User: One threonine sits at the hub of this site, with aromatic and aliphatic binder side chains gathered around it. It belongs to the target, an anti-sigma factor antagonist from Eubacteriales.

The target sequence is MEFRMAERDGFTIASIEGQVRISTQNEFMEHMDTLFQTRGSQTVLLDMEKVSYMNSAGIGIIVDTFKKFRDNGGRLVLCGLIPNINRLFEVTRLNRFIQIYPSVEEALHTLKNS

The starting 76-residue minibinder is MSIDKDIEILIKELEFGIEALKNGDEEEVIKIYLRIVERYDKLLEKYIDSDSFSSFLLDVFIKYVEKVEEFLAENR

Predicted starting complex, target first:
Amino acid sequence: MEFRMAERDGFTIASIEGQVRISTQNEFMEHMDTLFQTRGSQTVLLDMEKVSYMNSAGIGIIVDTFKKFRDNGGRLVLCGLIPNINRLFEVTRLNRFIQIYPSVEEALHTLKNS
Amino acid sequence: MSIDKDIEILIKELEFGIEALKNGDEEEVIKIYLRIVERYDKLLEKYIDSDSFSSFLLDVFIKYVEKVEEFLAENR
């Protein structure tokens, strides 16, 4: 599992590459905790374009991280979900609460103009 | 009622709903599905603001929705 952070247009872009499953979900949780500990008061764009699979534990980690950001004065938004993962957020109806953009570029465009 | 008890009750309802797919007709399956989804939506609104979370609830709910969709596709 690859994890990388970068700065663009005054926002933190966190990029994840790989799969979130039983063997990798603890590593994913550790990355999300690091992201919160270092950037938890800011708006962070989680780029999931290269995430090819996510189990429900991964979704739960995202929900917990979203709540931590919100409660700390920050905001976690999701970008670039592949169709199968986007469907998981639609089926669980979590897309009602967590902002999801088709791409980092669209998120940046929207958030800069807010 | 505590959010944890509401989660436990909904998981049991989801398990019952999955079993009902074995013997239910389409009308009965749709009625149960709509009731479960409505209860899930209400719980989710409480859940997003609480300290409680259940990945198991998400697992069971996703499984249930997939099985209902398979049932409806096969009975067309």

How do they fit together?

Expert: Every structure and outcome here is a computed prediction, which real binding may not follow. The threonine is target T92, part of a largely hydrophobic surface bordered by arginines and a lysine. The binder meets it with helix 2, helix 3 and the loop between them. Each candidate mutates the incumbent, the best binder so far, and is compared with it.

User: What does L58V do?

Expert: It underperforms in silico by a wide margin. Binder L58, in helix 3, rests against target I59 and T92, and with valine the model finds no reliable docking. The shorter, beta-branched side chain may fail to reach that surface, and it also suits helices less well.

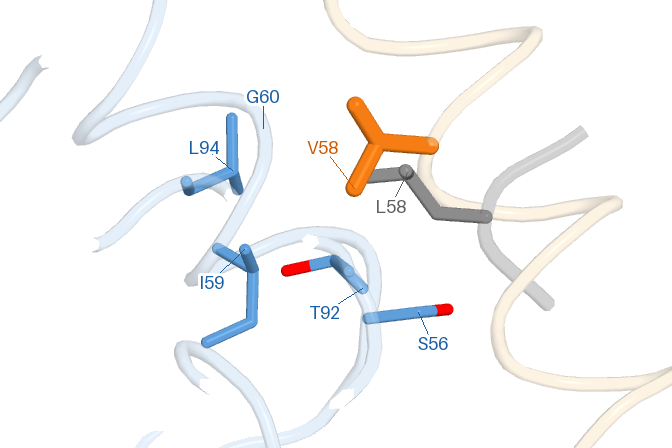
L58V is shown near target I59, T92 and L94, with the old side chain gray, the new one orange and target residues blue. Dashes in these pictures mark polar contacts in a single prediction; a bond that most other predictions lack is treated as absent in the text.

User: And Y47Q/I62M?

Expert: This candidate ties in silico, so the incumbent stays. Binder position 47, in helix 2, hydrogen-bonds to target K67 through its backbone, which glutamine also manages. In helix 3, M62 keeps the isoleucine's contact with target T92 but leaves L88. Binder Y40 also loses touch with target R93, and binder D59 its hydrogen bond to target S56, at no evident net cost.

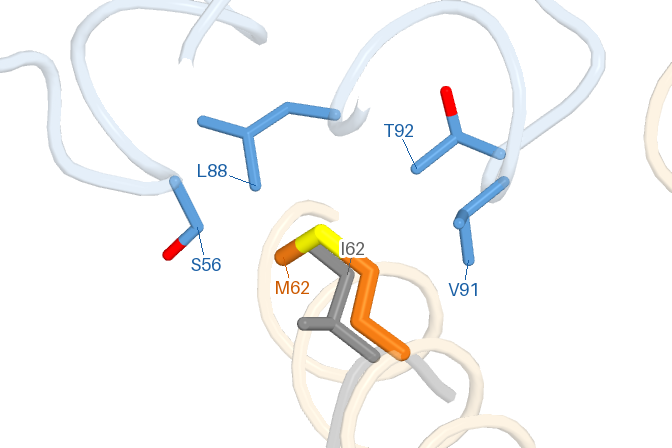
I62M is shown with target L88, V91 and T92.

User: How does V65G fare?

Expert: It underperforms heavily in silico. Binder V65, in helix 3, lies against target V91, and the mutant has no dependable pose. Glycine removes that hydrophobic contact and tends to loosen helices, and either could explain the drop.

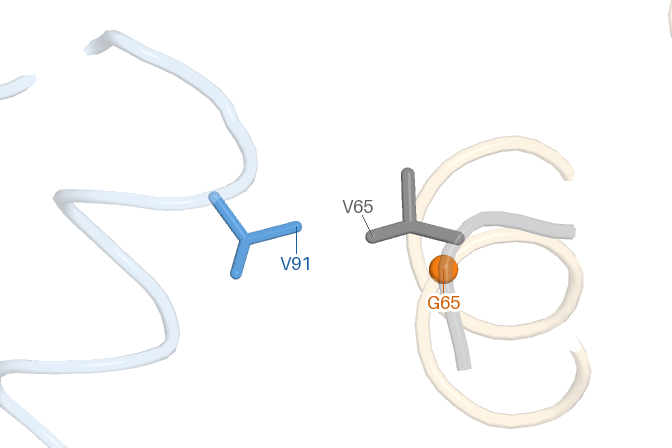
V65G is shown beside target V91.

User: What about F53A/L58T?

Expert: The pair falls far behind the incumbent in silico, with no trustworthy complex. Binder loop residue F53 covers target G60 and V63, and alanine removes its ring. Threonine puts a short, polar side chain at binder 58. The mutations are not separated here, though valine's result suggests the change at 58 could suffice.

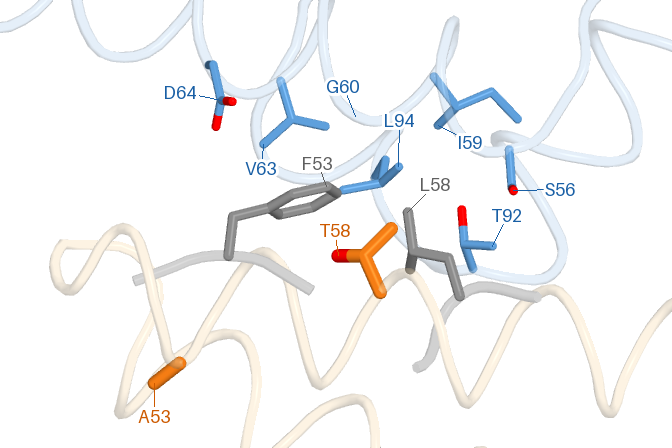
F53A and L58T are shown with target I59, G60, V63 and T92.

User: What comes of Y47D/E69R?

Expert: The candidate underperforms badly in silico, and its placement is uncertain. Binder E69, in helix 3, forms a salt bridge with target R87, so arginine there would set two positive charges face to face. That is a plausible cause, but aspartate at binder 47, a poor helix former, may contribute.

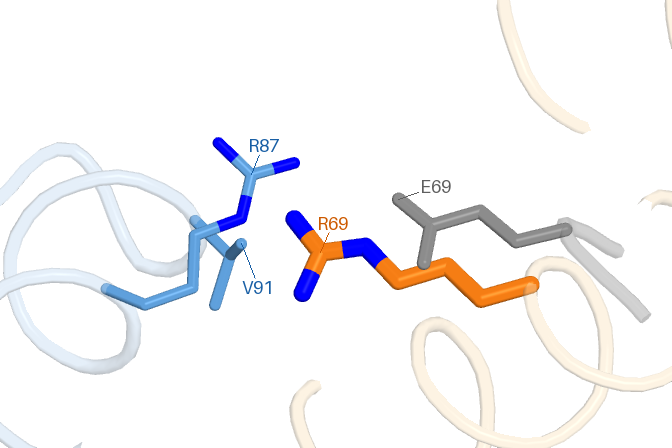
E69R is shown with target R87 and V91.

User: And S52V/F53V?

Expert: In silico it underperforms by a long way, and no convincing pose emerges. Binder S52 has no lasting target contact, while the change at 53 removes the ring over target G60 and V63. Adjacent beta-branched residues might distort the loop, but neither can be singled out.

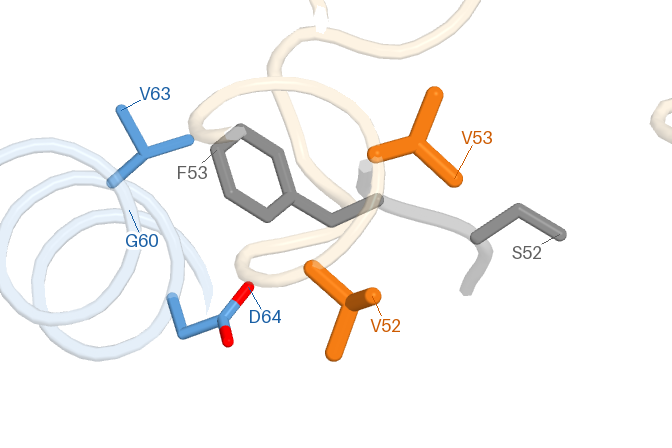
S52V/F53V, laid onto the earlier design's pose, is shown with target G60, V63 and D64.

User: How about L44H/I48V?

Expert: This one underperforms sharply in silico, with no reliable placement. In binder helix 2, L44 leans on target R93 and F97, and I48 on target F66 and F97. A more polar residue at 44 and a smaller one at 48 probably thin the hydrophobic cover around that shared phenylalanine.

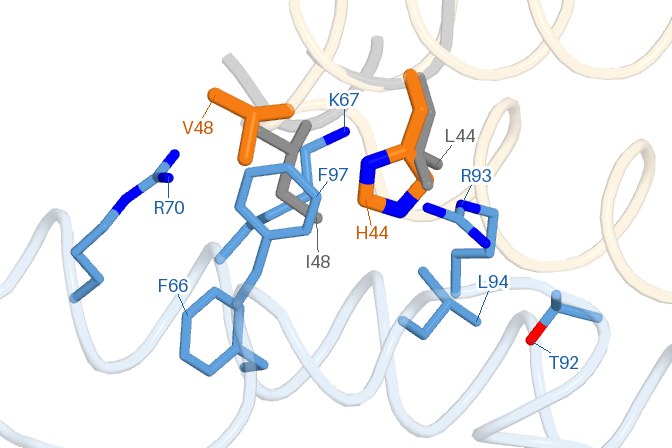
L44H/I48V, laid onto the earlier design's pose, is shown with target F66, R93 and F97.

User: What does Y40M/I62L give?

Expert: It gives a large drop in silico and an unresolved binding mode. Binder Y40, in helix 2, touches target T92 and R93 and hydrogen-bonds to the T92 backbone, which methionine's side chain cannot replicate. Leucine reshapes binder 62 against target L88 and T92. Methionine was tolerated at 62, so the tyrosine is the likelier loss, though that is unproven.

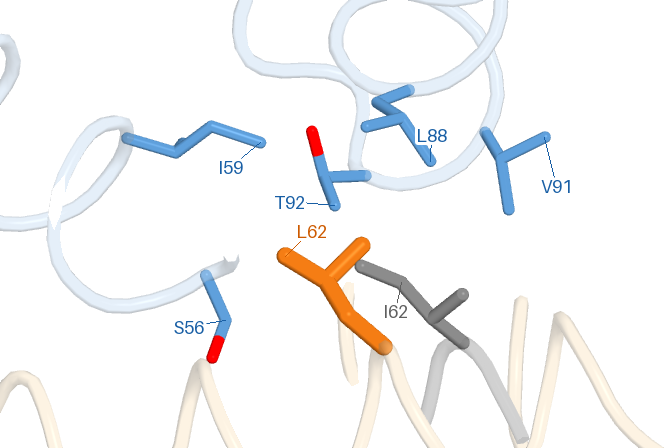
I62L is shown with target L88, V91 and T92.

User: And D49Y/S50A?

Expert: It underperforms in silico, clearly but less severely, and lacks a dependable pose. Binder D49, at the end of helix 2, pairs with target R70, and tyrosine removes its charge. Loop residue S50 bonds to target K67 through its backbone, which alanine could do in principle, although losing the hydroxyl might unsettle the turn.

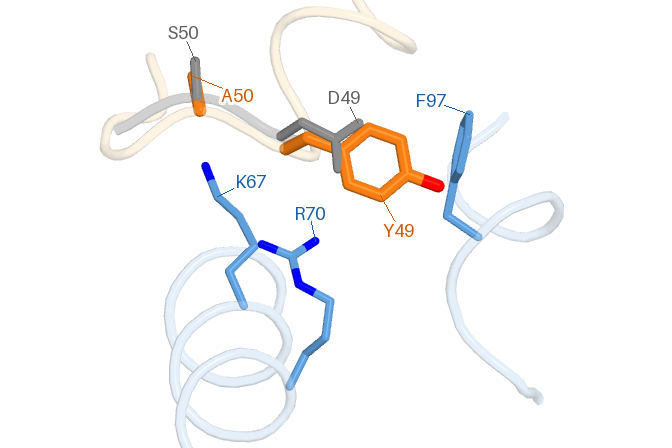
D49Y and S50A are shown with target K67, R70 and F97.

User: What happens with I48M?

Expert: It outperforms the incumbent in silico and takes its place. Binder M48 keeps the contacts with target F66 and F97 and the backbone hydrogen bond to R70, and now reaches target V63 too. The longer, flexible side chain probably fills this hydrophobic patch more completely. Binder S55 also comes against target S56.

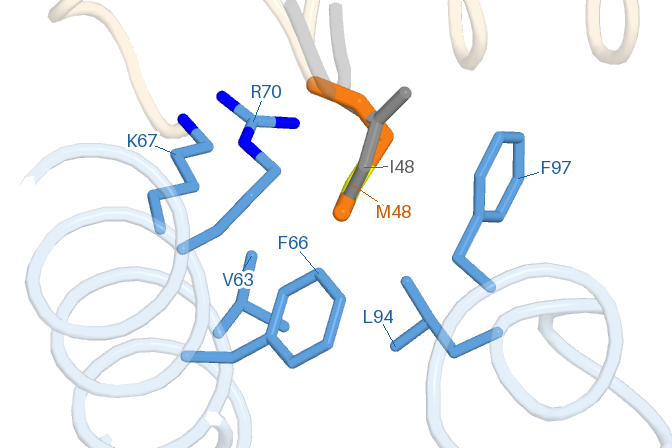
I48M is shown with target V63, F66, R70 and F97.

User: What about D6Q/E45D?

Expert: The pair outperforms in silico and is carried forward alongside M48. Binder position 6, in helix 1, has no steady target contact with either residue. In helix 2, D45 keeps the glutamate's salt bridge to target R96 on a shorter side chain. Binder F61 settles on target T92, while binder S55 leaves target S56. These small shifts do not explain the gain or assign it to either mutation.

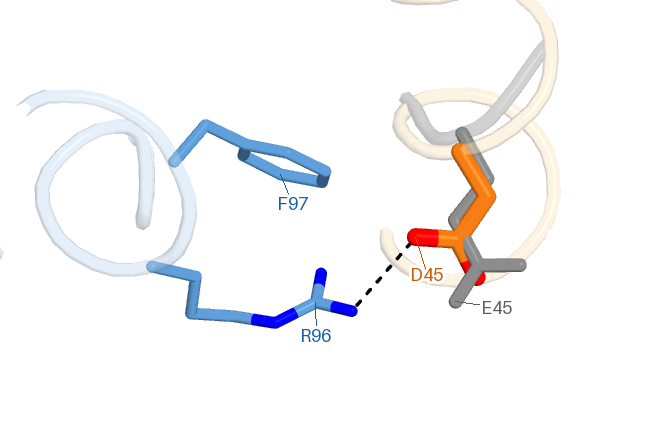
E45D is shown with target R96 and F97.

User: And L44W/L58D?

Expert: It underperforms drastically in silico, with no credible docking. Tryptophan may crowd the spot where binder L44 meets target R93 and F97. Binder L58 only grazes the target in this incumbent, but aspartate would still bring a charge close to the nonpolar target I59 and L94. Either could be responsible.

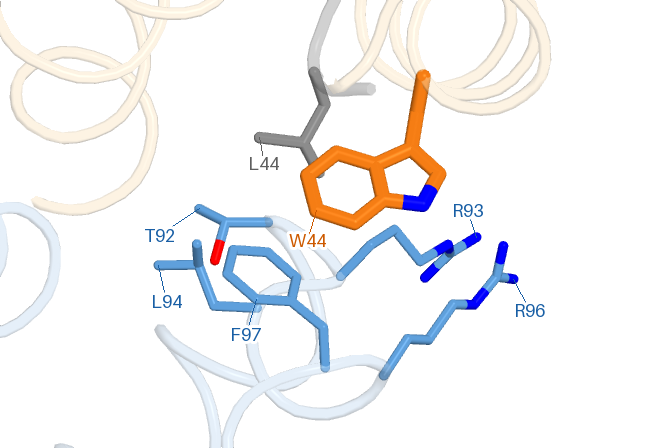
L44W is shown with target R93, L94 and F97.

User: How does Y47T/F53S do?

Expert: It runs about level with the incumbent in silico and is not kept. Binder T47 retains the backbone bond to target K67. Serine at 53 gives up the ring's contacts, here with target G60 and D64, while binder L58 gains one with target L94. The ring therefore seems dispensable in this setting, which cautions against blaming its loss for the earlier drops.

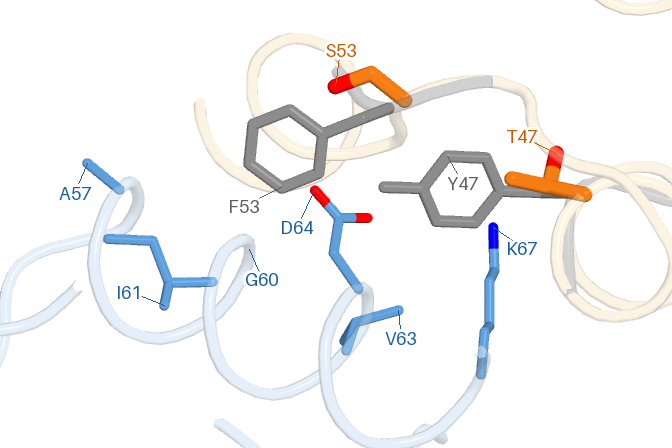
Y47T and F53S are shown with target G60, V63, D64 and K67.

User: What about F53L/L58E?

Expert: The candidate underperforms greatly in silico and cannot be placed reliably. Leucine keeps binder 53 hydrophobic, whereas glutamate puts a charge at 58, near target I59 and T92. Since even serine was tolerated at 53, the glutamate is the stronger suspect.

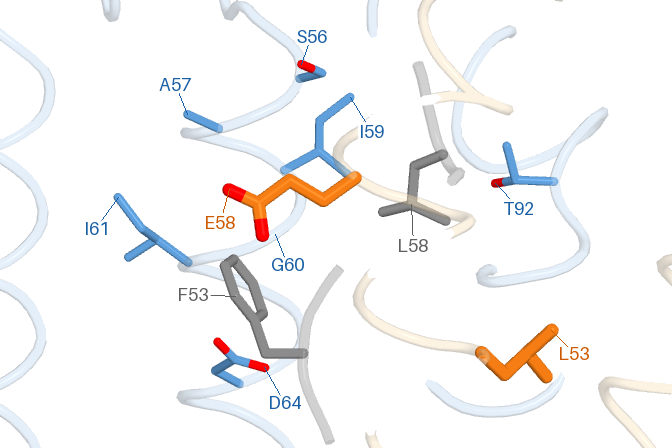
F53L and L58E are shown with target I59, G60, D64 and T92.

User: And Y47H/D59E?

Expert: In silico, it underperforms severely. Binder E59, in helix 3, touches target S56 as the aspartate did, but H47 loses the backbone bond to target K67. Binder M48 takes over that bond while losing target V63 and its own bond to R70, and binder F53 leaves target G60. This suggests that the end of helix 2 and the loop shift, though which mutation moves them is unclear.

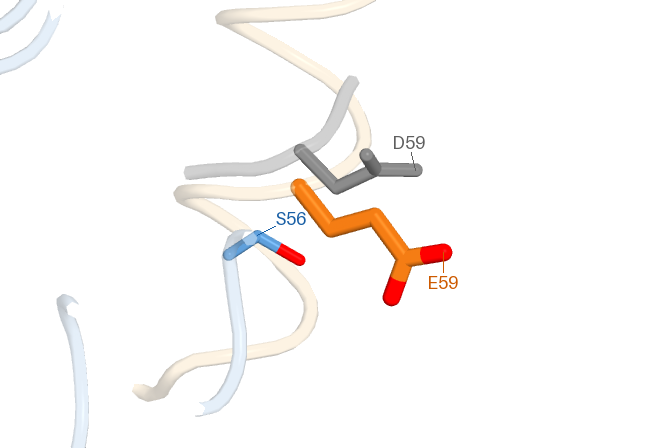
D59E is shown beside target S56.

User: What does D25N/Y47L do?

Expert: It outperforms in silico, becoming the new incumbent. Binder 25 lies in a loop with no steady target contact before or after, and L47 preserves the backbone bond to target K67. Binder M48 and F53 both gain contact with target L94, and S55 replaces binder D59 against target S56. Leucine favors helices and may help seat this region, but the credit belongs to the pair.

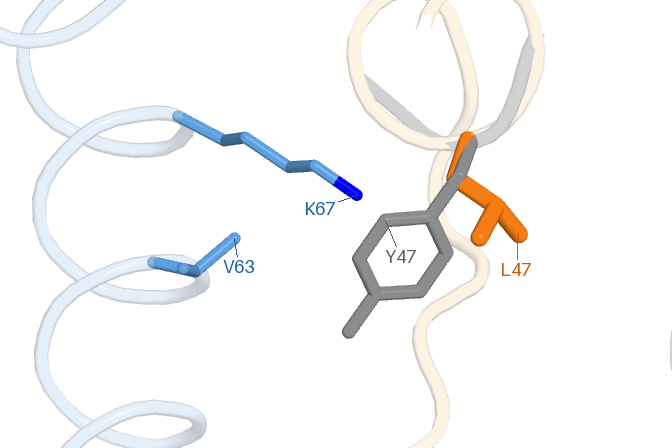
Y47L is shown with target V63 and K67.

User: And L47Q/L58Q?

Expert: It underperforms in silico by a large margin. Binder Q47 still bonds to target K67, but Q58 keeps only target T92 and loses I59. Binder M48 trades target L94 for K67, and F61 leaves target T92. A new hydrogen bond from binder S55 to the target S56 backbone does not compensate. Glutamine at 47 was tolerated earlier, so polarity at 58 is the more probable cause.

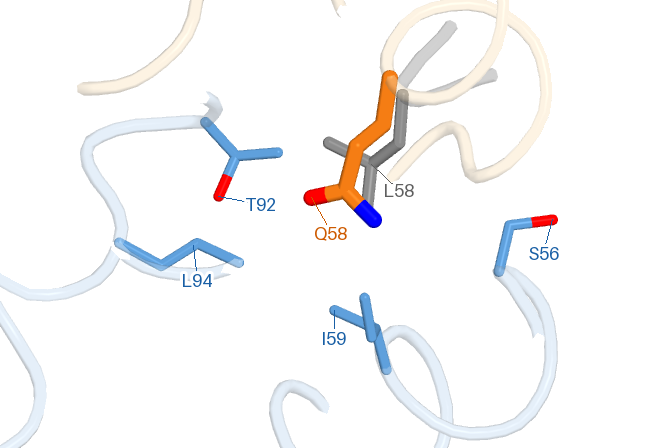
L58Q is shown with target I59, T92 and L94.

User: How does E66D fare?

Expert: It is roughly even in silico, so the incumbent stands. Binder E66, in helix 3, has no stable target contact, whereas aspartate forms a salt bridge with target R87. Binder F61 also reaches target V91. An exposed ion pair may add little, especially as binder E69 already pairs with that arginine.

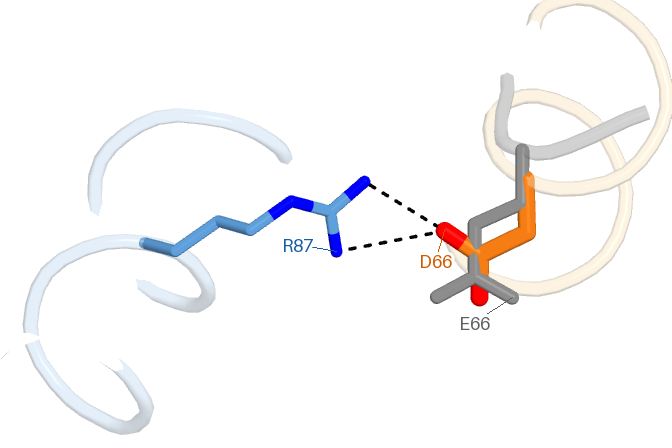
E66D is shown beside target R87.

User: What about L58Y?

Expert: It clearly underperforms in silico. Binder Y58 keeps target I59 and T92 and extends to V63 and L94. However, binder M48 loses target L94, and F53 loses target V63 and L94 while moving onto D64. Binder D59 returns to target S56. The large ring seems to displace its neighbors, so its extra contacts come at their expense.

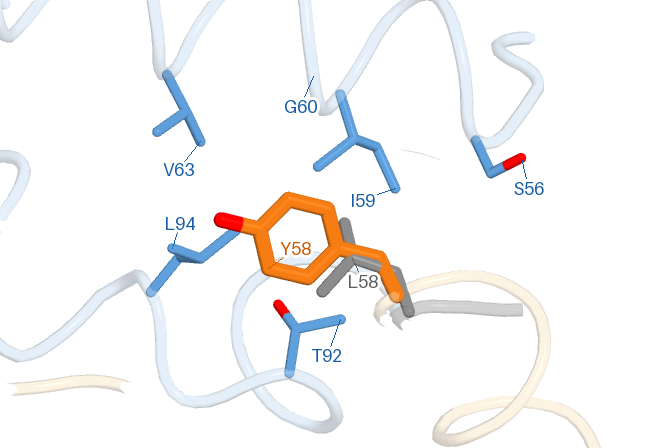
L58Y is shown with target I59, V63, T92 and L94.

User: Which design comes out on top?

Expert: The one carrying D6Q/D25N/E45D/Y47L/I48M far outperforms the start in silico, and its interface is predicted with confidence.

Its sequence is MSIDKQIEILIKELEFGIEALKNGNEEEVIKIYLRIVERYDKLLDKLMDSDSFSSFLLDVFIKYVEKVEEFLAENR

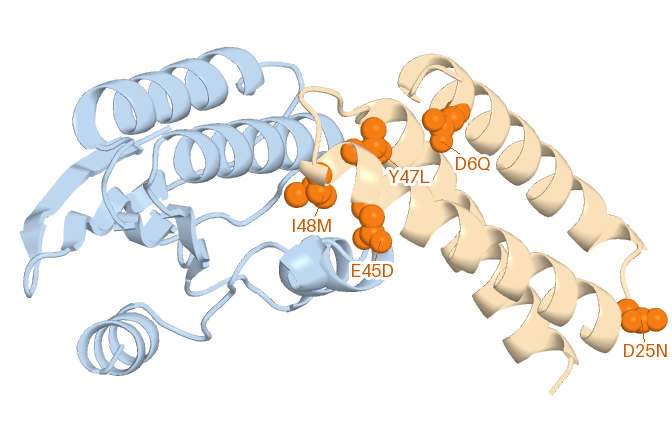
The whole final complex is shown with the target pale blue, the binder pale orange and the side chains that differ from the start as orange spheres.

User: So what does this target want from a binder?

Expert: The predictions favor well-fitted hydrophobic side chains at the center. Binder 58 prefers leucine against target I59 and T92, as every smaller, polar, charged or bulkier replacement comes with a drop. Methionine at binder 48 spans target V63, F66, L94 and F97, and valine at binder 65 covers target V91. Binder Y40, F61 and I62 surround target T92, and binder L44 meets target R93 and F97, although the evidence at 40, 44 and 62 comes only from paired mutations, and 61 is untested.

At the rim, the predictions favor acids facing arginines: binder D41 with target R93 and R96, D45 with target R96, and E69 with target R87. Binder 47 holds target K67 through its backbone and accepts several side chains, with leucine in the best design. Binder F53 lies over target G60, V63 and L94, but its ring appears less essential.

The models argue against glycine at binder 65, any charge or extra bulk at 58 and, more tentatively, a positive residue opposite target R87. They also give no reason to add contacts that merely duplicate a salt bridge or push neighboring side chains off the target.